Substitutions in a nanobody against a Tissierellia metal-dependent transcriptional regulator

The nanobody covers a largely helical surface of a metal-dependent transcriptional regulator from a Tissierellia bacterium, where charged and polar side chains lie beside a hydrophobic patch.

Target: MKLYESAEDYLETILMLSEELEQVRSVDVANKMSFSKASVSVAMKKLREQNLVEFDSDGGIHLLPKGREIAERVYQKHMAIARFLRQIGVDPVTATQEACKIEHDISEDTFLKLIAHSQAIEEMKNS

Starting nanobody: DVQLVESGGGLVQPGGSLRLSCAASESLSSLYAIAWYRQGPGEQRELVAVITSGGIAFYADSVKGRFTISRDNAKNMVYLLMSNLRPEDTAVYYCNRLEGKPWGQGTQVTVSS

The two are predicted to dock like this:
């Protein structure tokens, strides 16, 4: 169970780094996640074997279509949940950390209802 | 990087219908949630509808029952079918990833006699 959550976090991290860097390498992932080089190496091998990422000749990591869909799902949920938590008064650092934990364990239906409440809160602040 | 381009806006009478289109520059199936937003004159942008890759939809209360969001991954298209339009629906409509940036140019919908 924790293995699947870790895989999703790696894919999200690769997506986020690809928006900041021209090339994403395993060292960038290790630095971003504060994991050992060995742990990241094992994780990247597993993601490649699952056809979620590929490596180019320069060692650059690229998301394959299935890997990108997973990364997008995790990223979009994390961003929306973190925003909701901030809206109800959770500090930004805690909101980001706890959004990650919440995303892995809620259904799509629960997520969409959370978006509904987040929109309602935003409208109240603007009135 | 997937780009999303809006089209299909126009001038329509109250009670009329209009279908907006959102064309993706590459495979839509690599994205999770796509949303329609709108921004009326002098207003903030608001979420209108969301559709997930699993086909589950959310609608803002102001449009529920009148608007339908749909997704065609084979054509890389997301649609917003708007029915029973009212003057309050007048806005520039945008499609984007949920919580995504940057915004496109949008497509203008004007509901007026």

Both the structures and the verdicts on whether binding rises, falls or holds are computed, not measured. Numbering runs sequentially along each chain, without an antibody scheme. Each candidate is built on and compared with the best design so far, the template. Substituted residues always belong to the binder, and their contact partners to the target.

1. The candidate is p.Thr52Ser/p.Ile56Thr/p.Glu99Arg. In CDR2, Thr52 and Ile56 lie against Glu108 and Leu112; in CDR3, Glu99 touches Met79 and Ala80 and forms a salt bridge with Arg83. The combination comes out behind in the prediction. The pose shifts, with Ser52 and Thr56 hydrogen-bonding to Glu108. Arg99 pairs with Glu122 but sits near Arg83, a repulsion that may contribute to the loss.

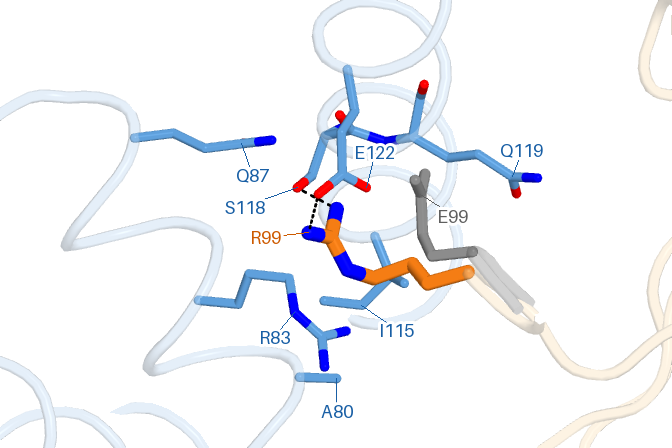
Binder p.Glu99Arg near target Arg83 and Glu122, with the old binder overlaid on the new pose (old side chain gray, new orange, target blue). Here and below, any dashes link polar atoms that lie close in one sampled model; a bond that most other predictions lack is treated as absent in the text.

2. In p.Leu31Pro/p.Ile56Leu, the outgoing Leu31 of CDR1 rests on Glu72, and Ile56 on Glu108 and Leu112. This candidate is far less likely to bind, by the model. It has no reliable placement, so contacts cannot explain the result, though proline might distort the loop.

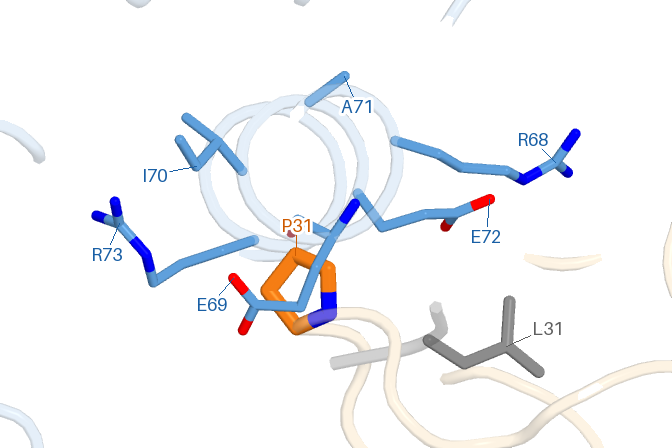
Binder p.Leu31Pro, superposed on the template's pose, near target Glu69, Glu72 and Arg73.

3. Next comes p.Ser29Ala/p.Ile56Arg/p.Leu98Ile. Ser29 only grazes Glu69, Ile56 contacts Glu108 and Leu112, and Leu98 lies on Phe111 and Ile115. The modelled interface improves, and this becomes the template. In a shifted pose, Ala29 meets Glu69 and makes a backbone hydrogen bond to Arg73, Arg56 forms a salt bridge with Asp109, and Ile98 adds Ala80. Binder Ser30 now hydrogen-bonds to Glu72 and Arg73. Better charge matching and packing may both contribute, but no substitution is isolated.

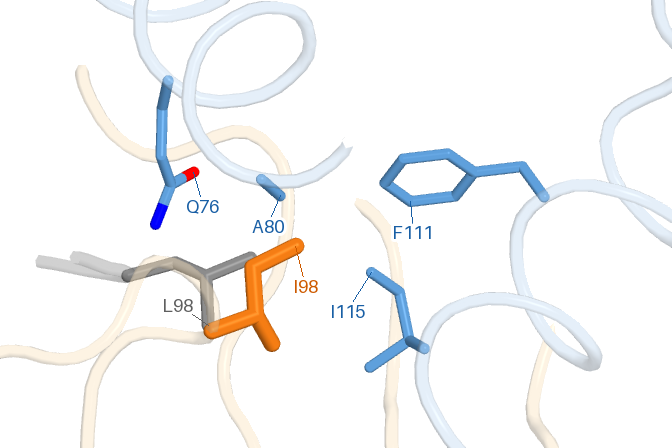
Binder p.Leu98Ile among target Gln76, Ala80, Phe111 and Ile115.

4. The single substitution p.Phe58Leu replaces a CDR2 ring lying against Leu112 and Ala116. It is expected to help and is carried forward. Leu58 keeps Leu112 and trades Ala116 for Lys113, while binder Ile98 leaves Phe111. A smaller aliphatic group probably fits this helix more comfortably.

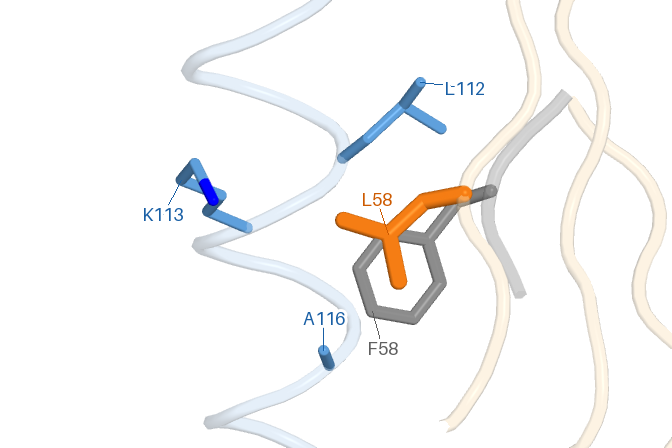
Binder p.Phe58Leu beside target Leu112, Lys113 and Ala116.

5. With p.Ala29Glu/p.Gly54Asn/p.Ile98Gln, every CDR changes. Ala29 contacts Glu69 and Arg73, Gly54 scarcely reaches Glu108, and Ile98 sits against Gln76, Ala80 and Ile115. The modelled interface deteriorates sharply. Asn54 hydrogen-bonds to Glu108, and Glu29 pairs with Lys66 but approaches the like-charged Glu69. Gln98 gains a backbone bond to Arg83 while packing only against Ile115. Repulsion and reduced packing may outweigh the new bonds.

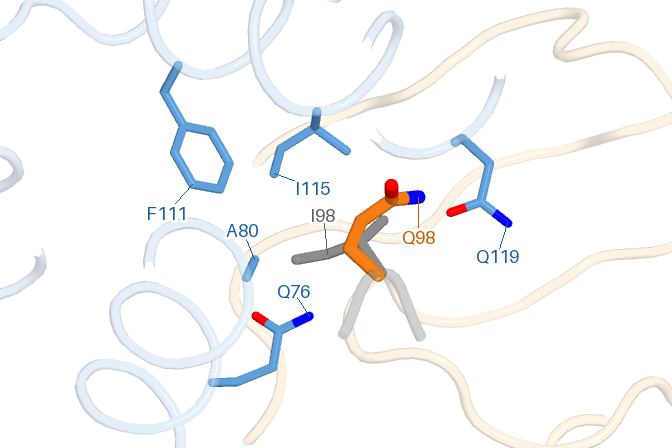
Binder p.Ile98Gln with target Gln76, Ala80 and Ile115.

6. In p.Ser27Arg/p.Ser30Pro/p.Arg97Ile, the outgoing Ser27 hydrogen-bonds to Glu69, Ser30 bonds to Glu72 and the backbone of Arg73, and Arg97 brushes Gln76. The prediction puts this candidate far behind. Arg27 forms a salt bridge with Glu69, Ile97 finds no lasting partner, and Pro30 touches Glu69 and Glu72 without hydrogen bonds. Proline has neither a hydroxyl nor an amide hydrogen, which plausibly accounts for part of the loss.

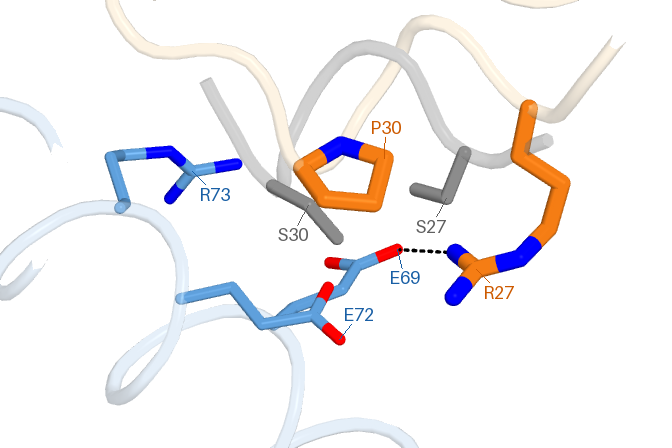
Binder p.Ser27Arg/p.Ser30Pro beside target Glu69, Glu72 and Arg73.

7. The substitutions are p.Ser53Asp/p.Arg56Tyr/p.Ile98Glu. Ser53 just reaches Arg73, Arg56 pairs with Asp109, and Ile98 contacts Gln76, Ala80 and Ile115. Together they are expected to hurt badly. No dependable pose emerges, so I can only suggest that a carboxylate suits the hydrophobic surroundings of position 98 poorly.

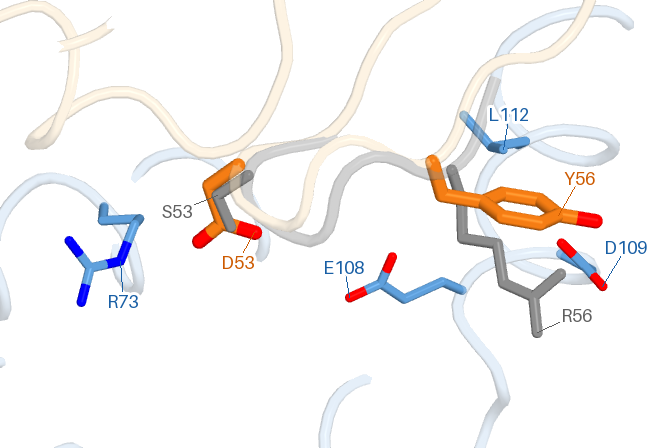
Binder p.Ser53Asp/p.Arg56Tyr, superposed on the template's pose, near target Arg73, Glu108 and Asp109.

8. The pair p.Ser53Thr/p.Arg56Leu replaces the serine grazing Arg73 and the arginine that meets Glu108 and Asp109. By the model, binding becomes much less likely. Thr53 settles against Arg73, and Leu56 against Glu108, Asp109 and Leu112. The salt bridge disappears, as does a bond from binder Gln44 to the backbone of Glu123. A purely hydrophobic side chain is probably a poor partner for the acidic pair.

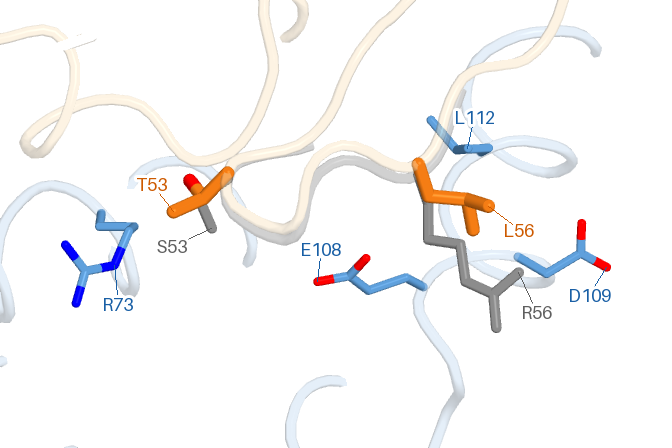
Binder p.Ser53Thr/p.Arg56Leu with target Arg73, Glu108, Asp109 and Leu112.

9. Candidate p.Gly54Leu/p.Arg56Tyr/p.Ile98Leu alters the glycine near Glu108, the arginine paired with Asp109, and the isoleucine on Gln76, Ala80 and Ile115. It falls far behind in the prediction. Its placement is too uncertain to read contacts from, although added bulk and lost positive charge in CDR2 are possible causes.

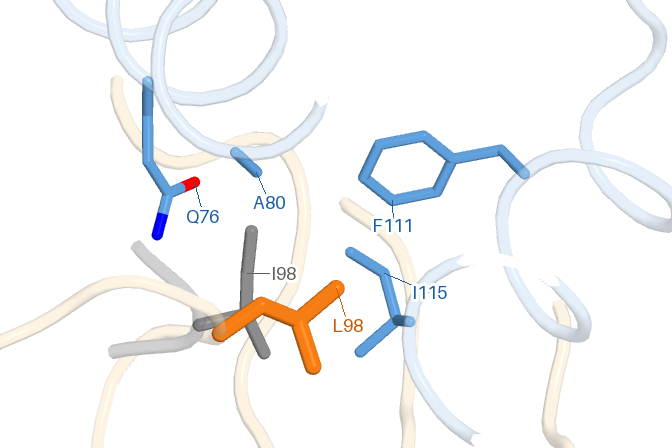
Binder p.Ile98Leu, superposed on the template's pose, near target Ala80, Phe111 and Ile115.

10. In p.Val50Ser/p.Ser53Lys, the outgoing Val50 rests on Leu112, and Ser53 lightly touches Arg73. The modelled interface deteriorates greatly. Ser50 hardly reaches Leu112, and Lys53 brings its positive charge against Arg73. Lost hydrophobic contact, repulsion or both could be responsible.

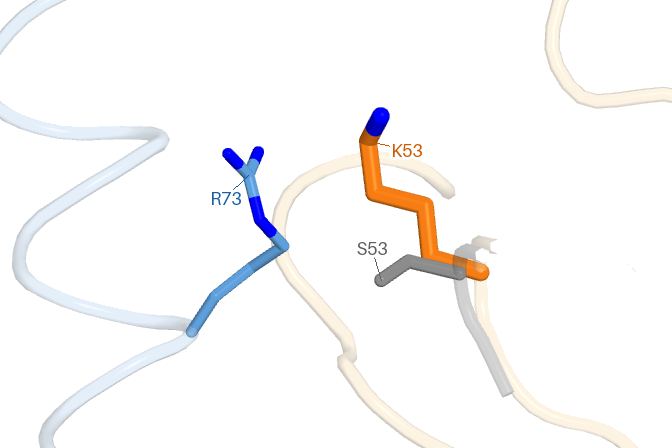
Binder p.Ser53Lys next to target Arg73.

11. The candidate is p.Ser27Val/p.Arg97Ser/p.Glu99Gln. Ser27 hydrogen-bonds to Glu69, Arg97 skims Gln76, and Glu99 bonds to Gln76 while touching Met79 and Ala80. These substitutions are expected to hurt a great deal. Val27 and Gln99 merely touch Glu69 and Gln76 respectively, Ser97 has no stable partner, and binder Ala33 loses its backbone bond to Gln76. A disrupted hydrogen-bond network is a likely cause.

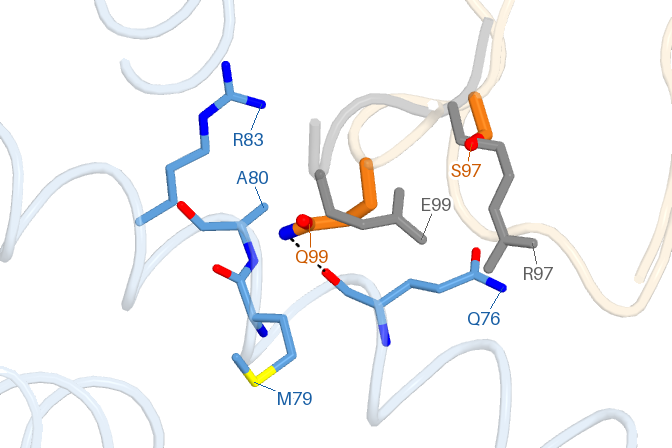
Binder p.Arg97Ser/p.Glu99Gln with target Gln76, Met79, Ala80 and Arg83.

12. Next is p.Gly54His/p.Ile98Thr. Gly54 makes marginal contact with Glu108, while Ile98 lies against Gln76, Ala80 and Ile115. The pair comes out ahead in the prediction and joins the template. His54 rests on Glu108 and hydrogen-bonds to it, Thr98 bonds to Gln76 while keeping Ile115, and binder Ala33 gains Phe111. Threonine retains isoleucine's β-branch and adds a hydroxyl, which may suit this partly polar site, though either substitution could carry the gain.

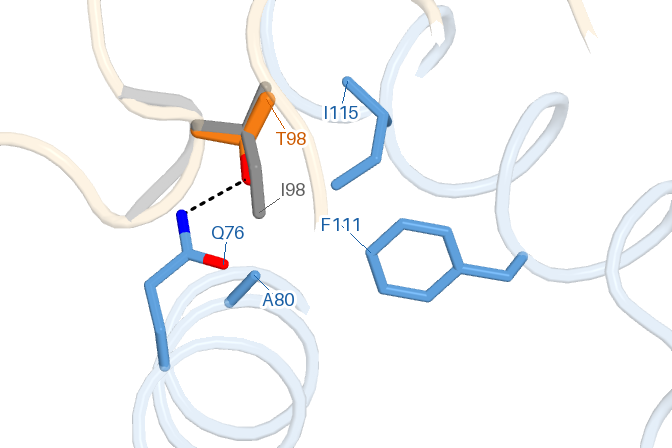
Binder p.Ile98Thr among target Gln76, Ala80, Phe111 and Ile115.

13. The substitution p.Arg56His replaces a side chain that lies across Glu108 and Leu112 and pairs with Asp109. Predicted binding is essentially unchanged, and the template keeps arginine. His56 touches the same residues without the salt bridge, suggesting that the bridge is dispensable when another polar group fills the space.

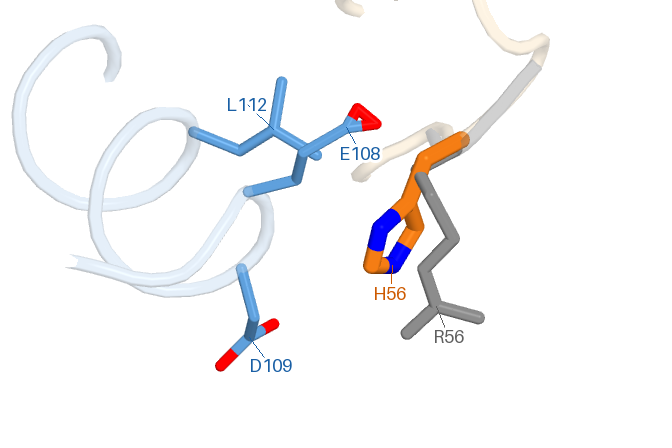
Binder p.Arg56His beside target Glu108, Asp109 and Leu112.

14. In p.Tyr32His/p.Leu58Met/p.Gly100Asp, the outgoing Tyr32 of CDR1 nestles among Arg73, Lys77 and Phe111 and hydrogen-bonds to Glu108. Leu58 contacts Leu112 and Lys113, and Gly100 grazes Arg83. The model finds this candidate far less likely to bind. With no trustworthy pose the cause stays open, though histidine may be too short to stand in for tyrosine.

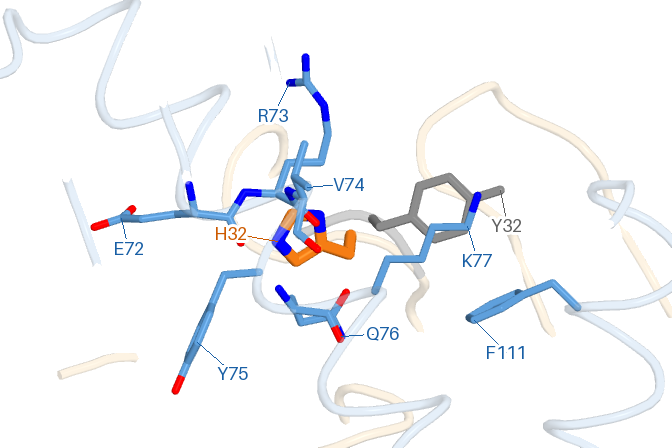
Binder p.Tyr32His, superposed on the template's pose, near target Arg73, Lys77 and Phe111.

15. The pair p.His54Gly/p.Thr98Leu restores the starting residues where His54 bonds to Glu108 and Thr98 to Gln76. The modelled interface deteriorates severely. Leu98 reaches Phe111 and Ile115 and makes a backbone bond to Arg83, but both earlier bonds vanish, along with that from binder Tyr32 to Glu108. Extra hydrophobic contact apparently cannot replace this polar network.

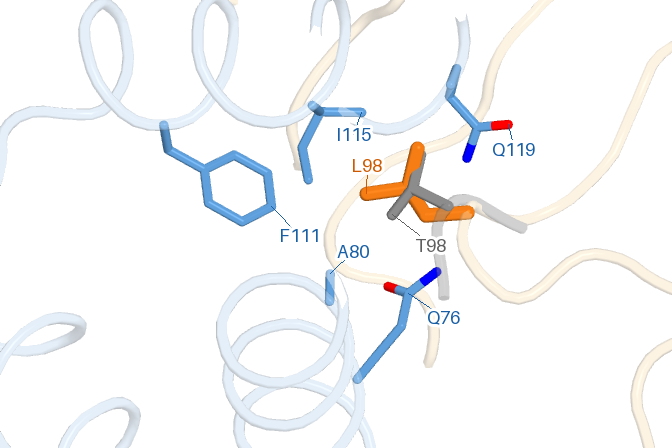
Binder p.Thr98Leu with target Gln76, Phe111 and Ile115.

16. Candidate p.Ser30Arg/p.Tyr32Val/p.Arg56Ala changes the serine bonded to Glu72 and Arg73, the tyrosine reaching Lys77 and Glu108, and the arginine paired with Asp109. It comes out far behind in the prediction. Arg30 gains a salt bridge to Glu72, but Val32 loses Lys77 and Glu108, and Ala56 hardly meets the target. Shortening these side chains probably leaves the area around target Glu108 poorly covered.

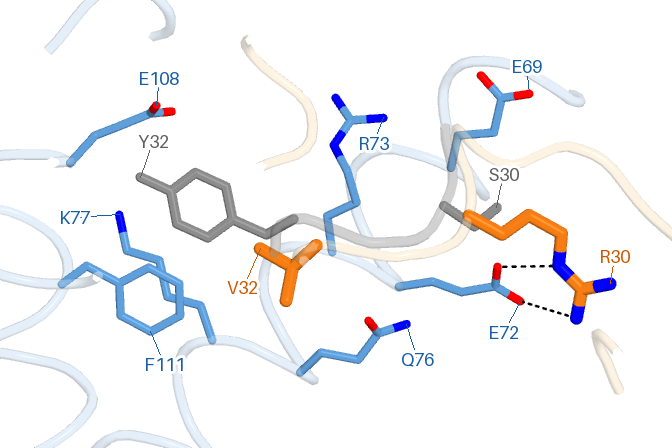
Binder p.Ser30Arg/p.Tyr32Val with target Glu72, Arg73, Lys77 and Glu108.

17. The substitution p.Leu58Arg replaces the leucine resting on Leu112 and Lys113. It is expected to hurt greatly. Arg58 touches the same residues, but in the binder's CDR1, Leu31 and Ala33 lose contacts with Gln76, and Tyr32 gives up packing against Glu108 while gaining a bond to Lys77. A long, charged side chain here may unsettle the fit across the interface.

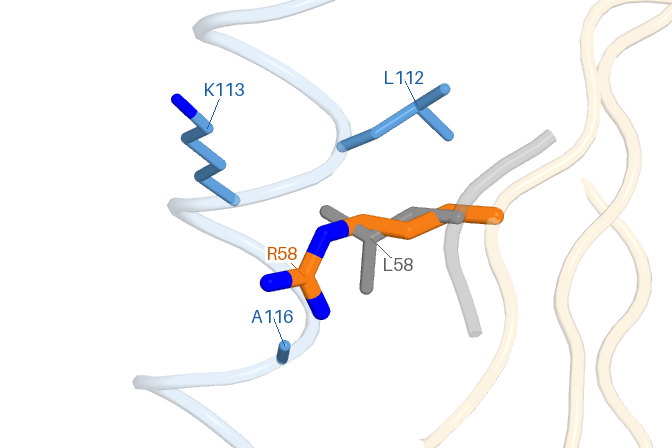
Binder p.Leu58Arg beside target Leu112, Lys113 and Ala116.

The best design overall is candidate 12, which carries p.Ser29Ala/p.Gly54His/p.Ile56Arg/p.Phe58Leu/p.Leu98Thr. It comes out far ahead of the start in the prediction, with a confidently modelled interface.

Final nanobody: DVQLVESGGGLVQPGGSLRLSCAASESLASLYAIAWYRQGPGEQRELVAVITSHGRALYADSVKGRFTISRDNAKNMVYLLMSNLRPEDTAVYYCNRTEGKPWGQGTQVTVSS

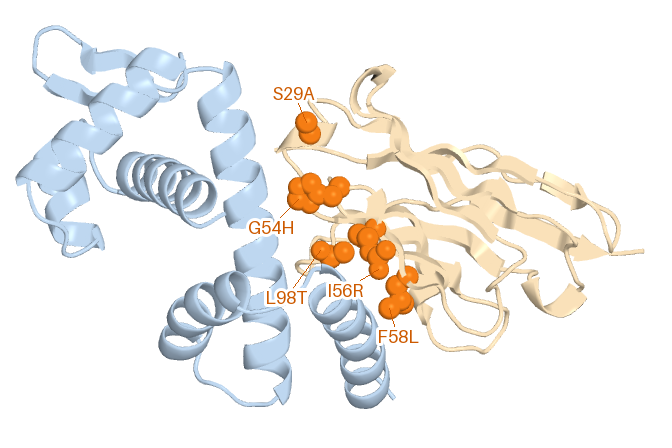
The whole final complex, target pale blue and binder pale orange, with side chains that differ from the start as orange spheres.

The predictions favor a binder that hydrogen-bonds to target Gln76 and Glu108 while covering Phe111, Leu112 and Ile115. In CDR1, that means serines at 27 and 30, a small residue at 29, and Tyr32 reaching across to Glu108. In CDR2, they favor Thr52 and His54 as partners for Glu108, arginine or histidine at 56, and aliphatic Val50 and Leu58 against Leu112. In CDR3, they favor a β-branched residue at 98, threonine in the best design, with Glu99 also bonding to Gln76. Unaltered framework residues add contacts around target Gln119 and Glu123.

They disfavor arginine at 58, proline at 30 or 31, a shorter side chain at 32, and like charges beside target Glu69, Arg73 or Arg83. Only positions 56 and 58 are changed on their own, so the other preferences remain inferences from combined substitutions.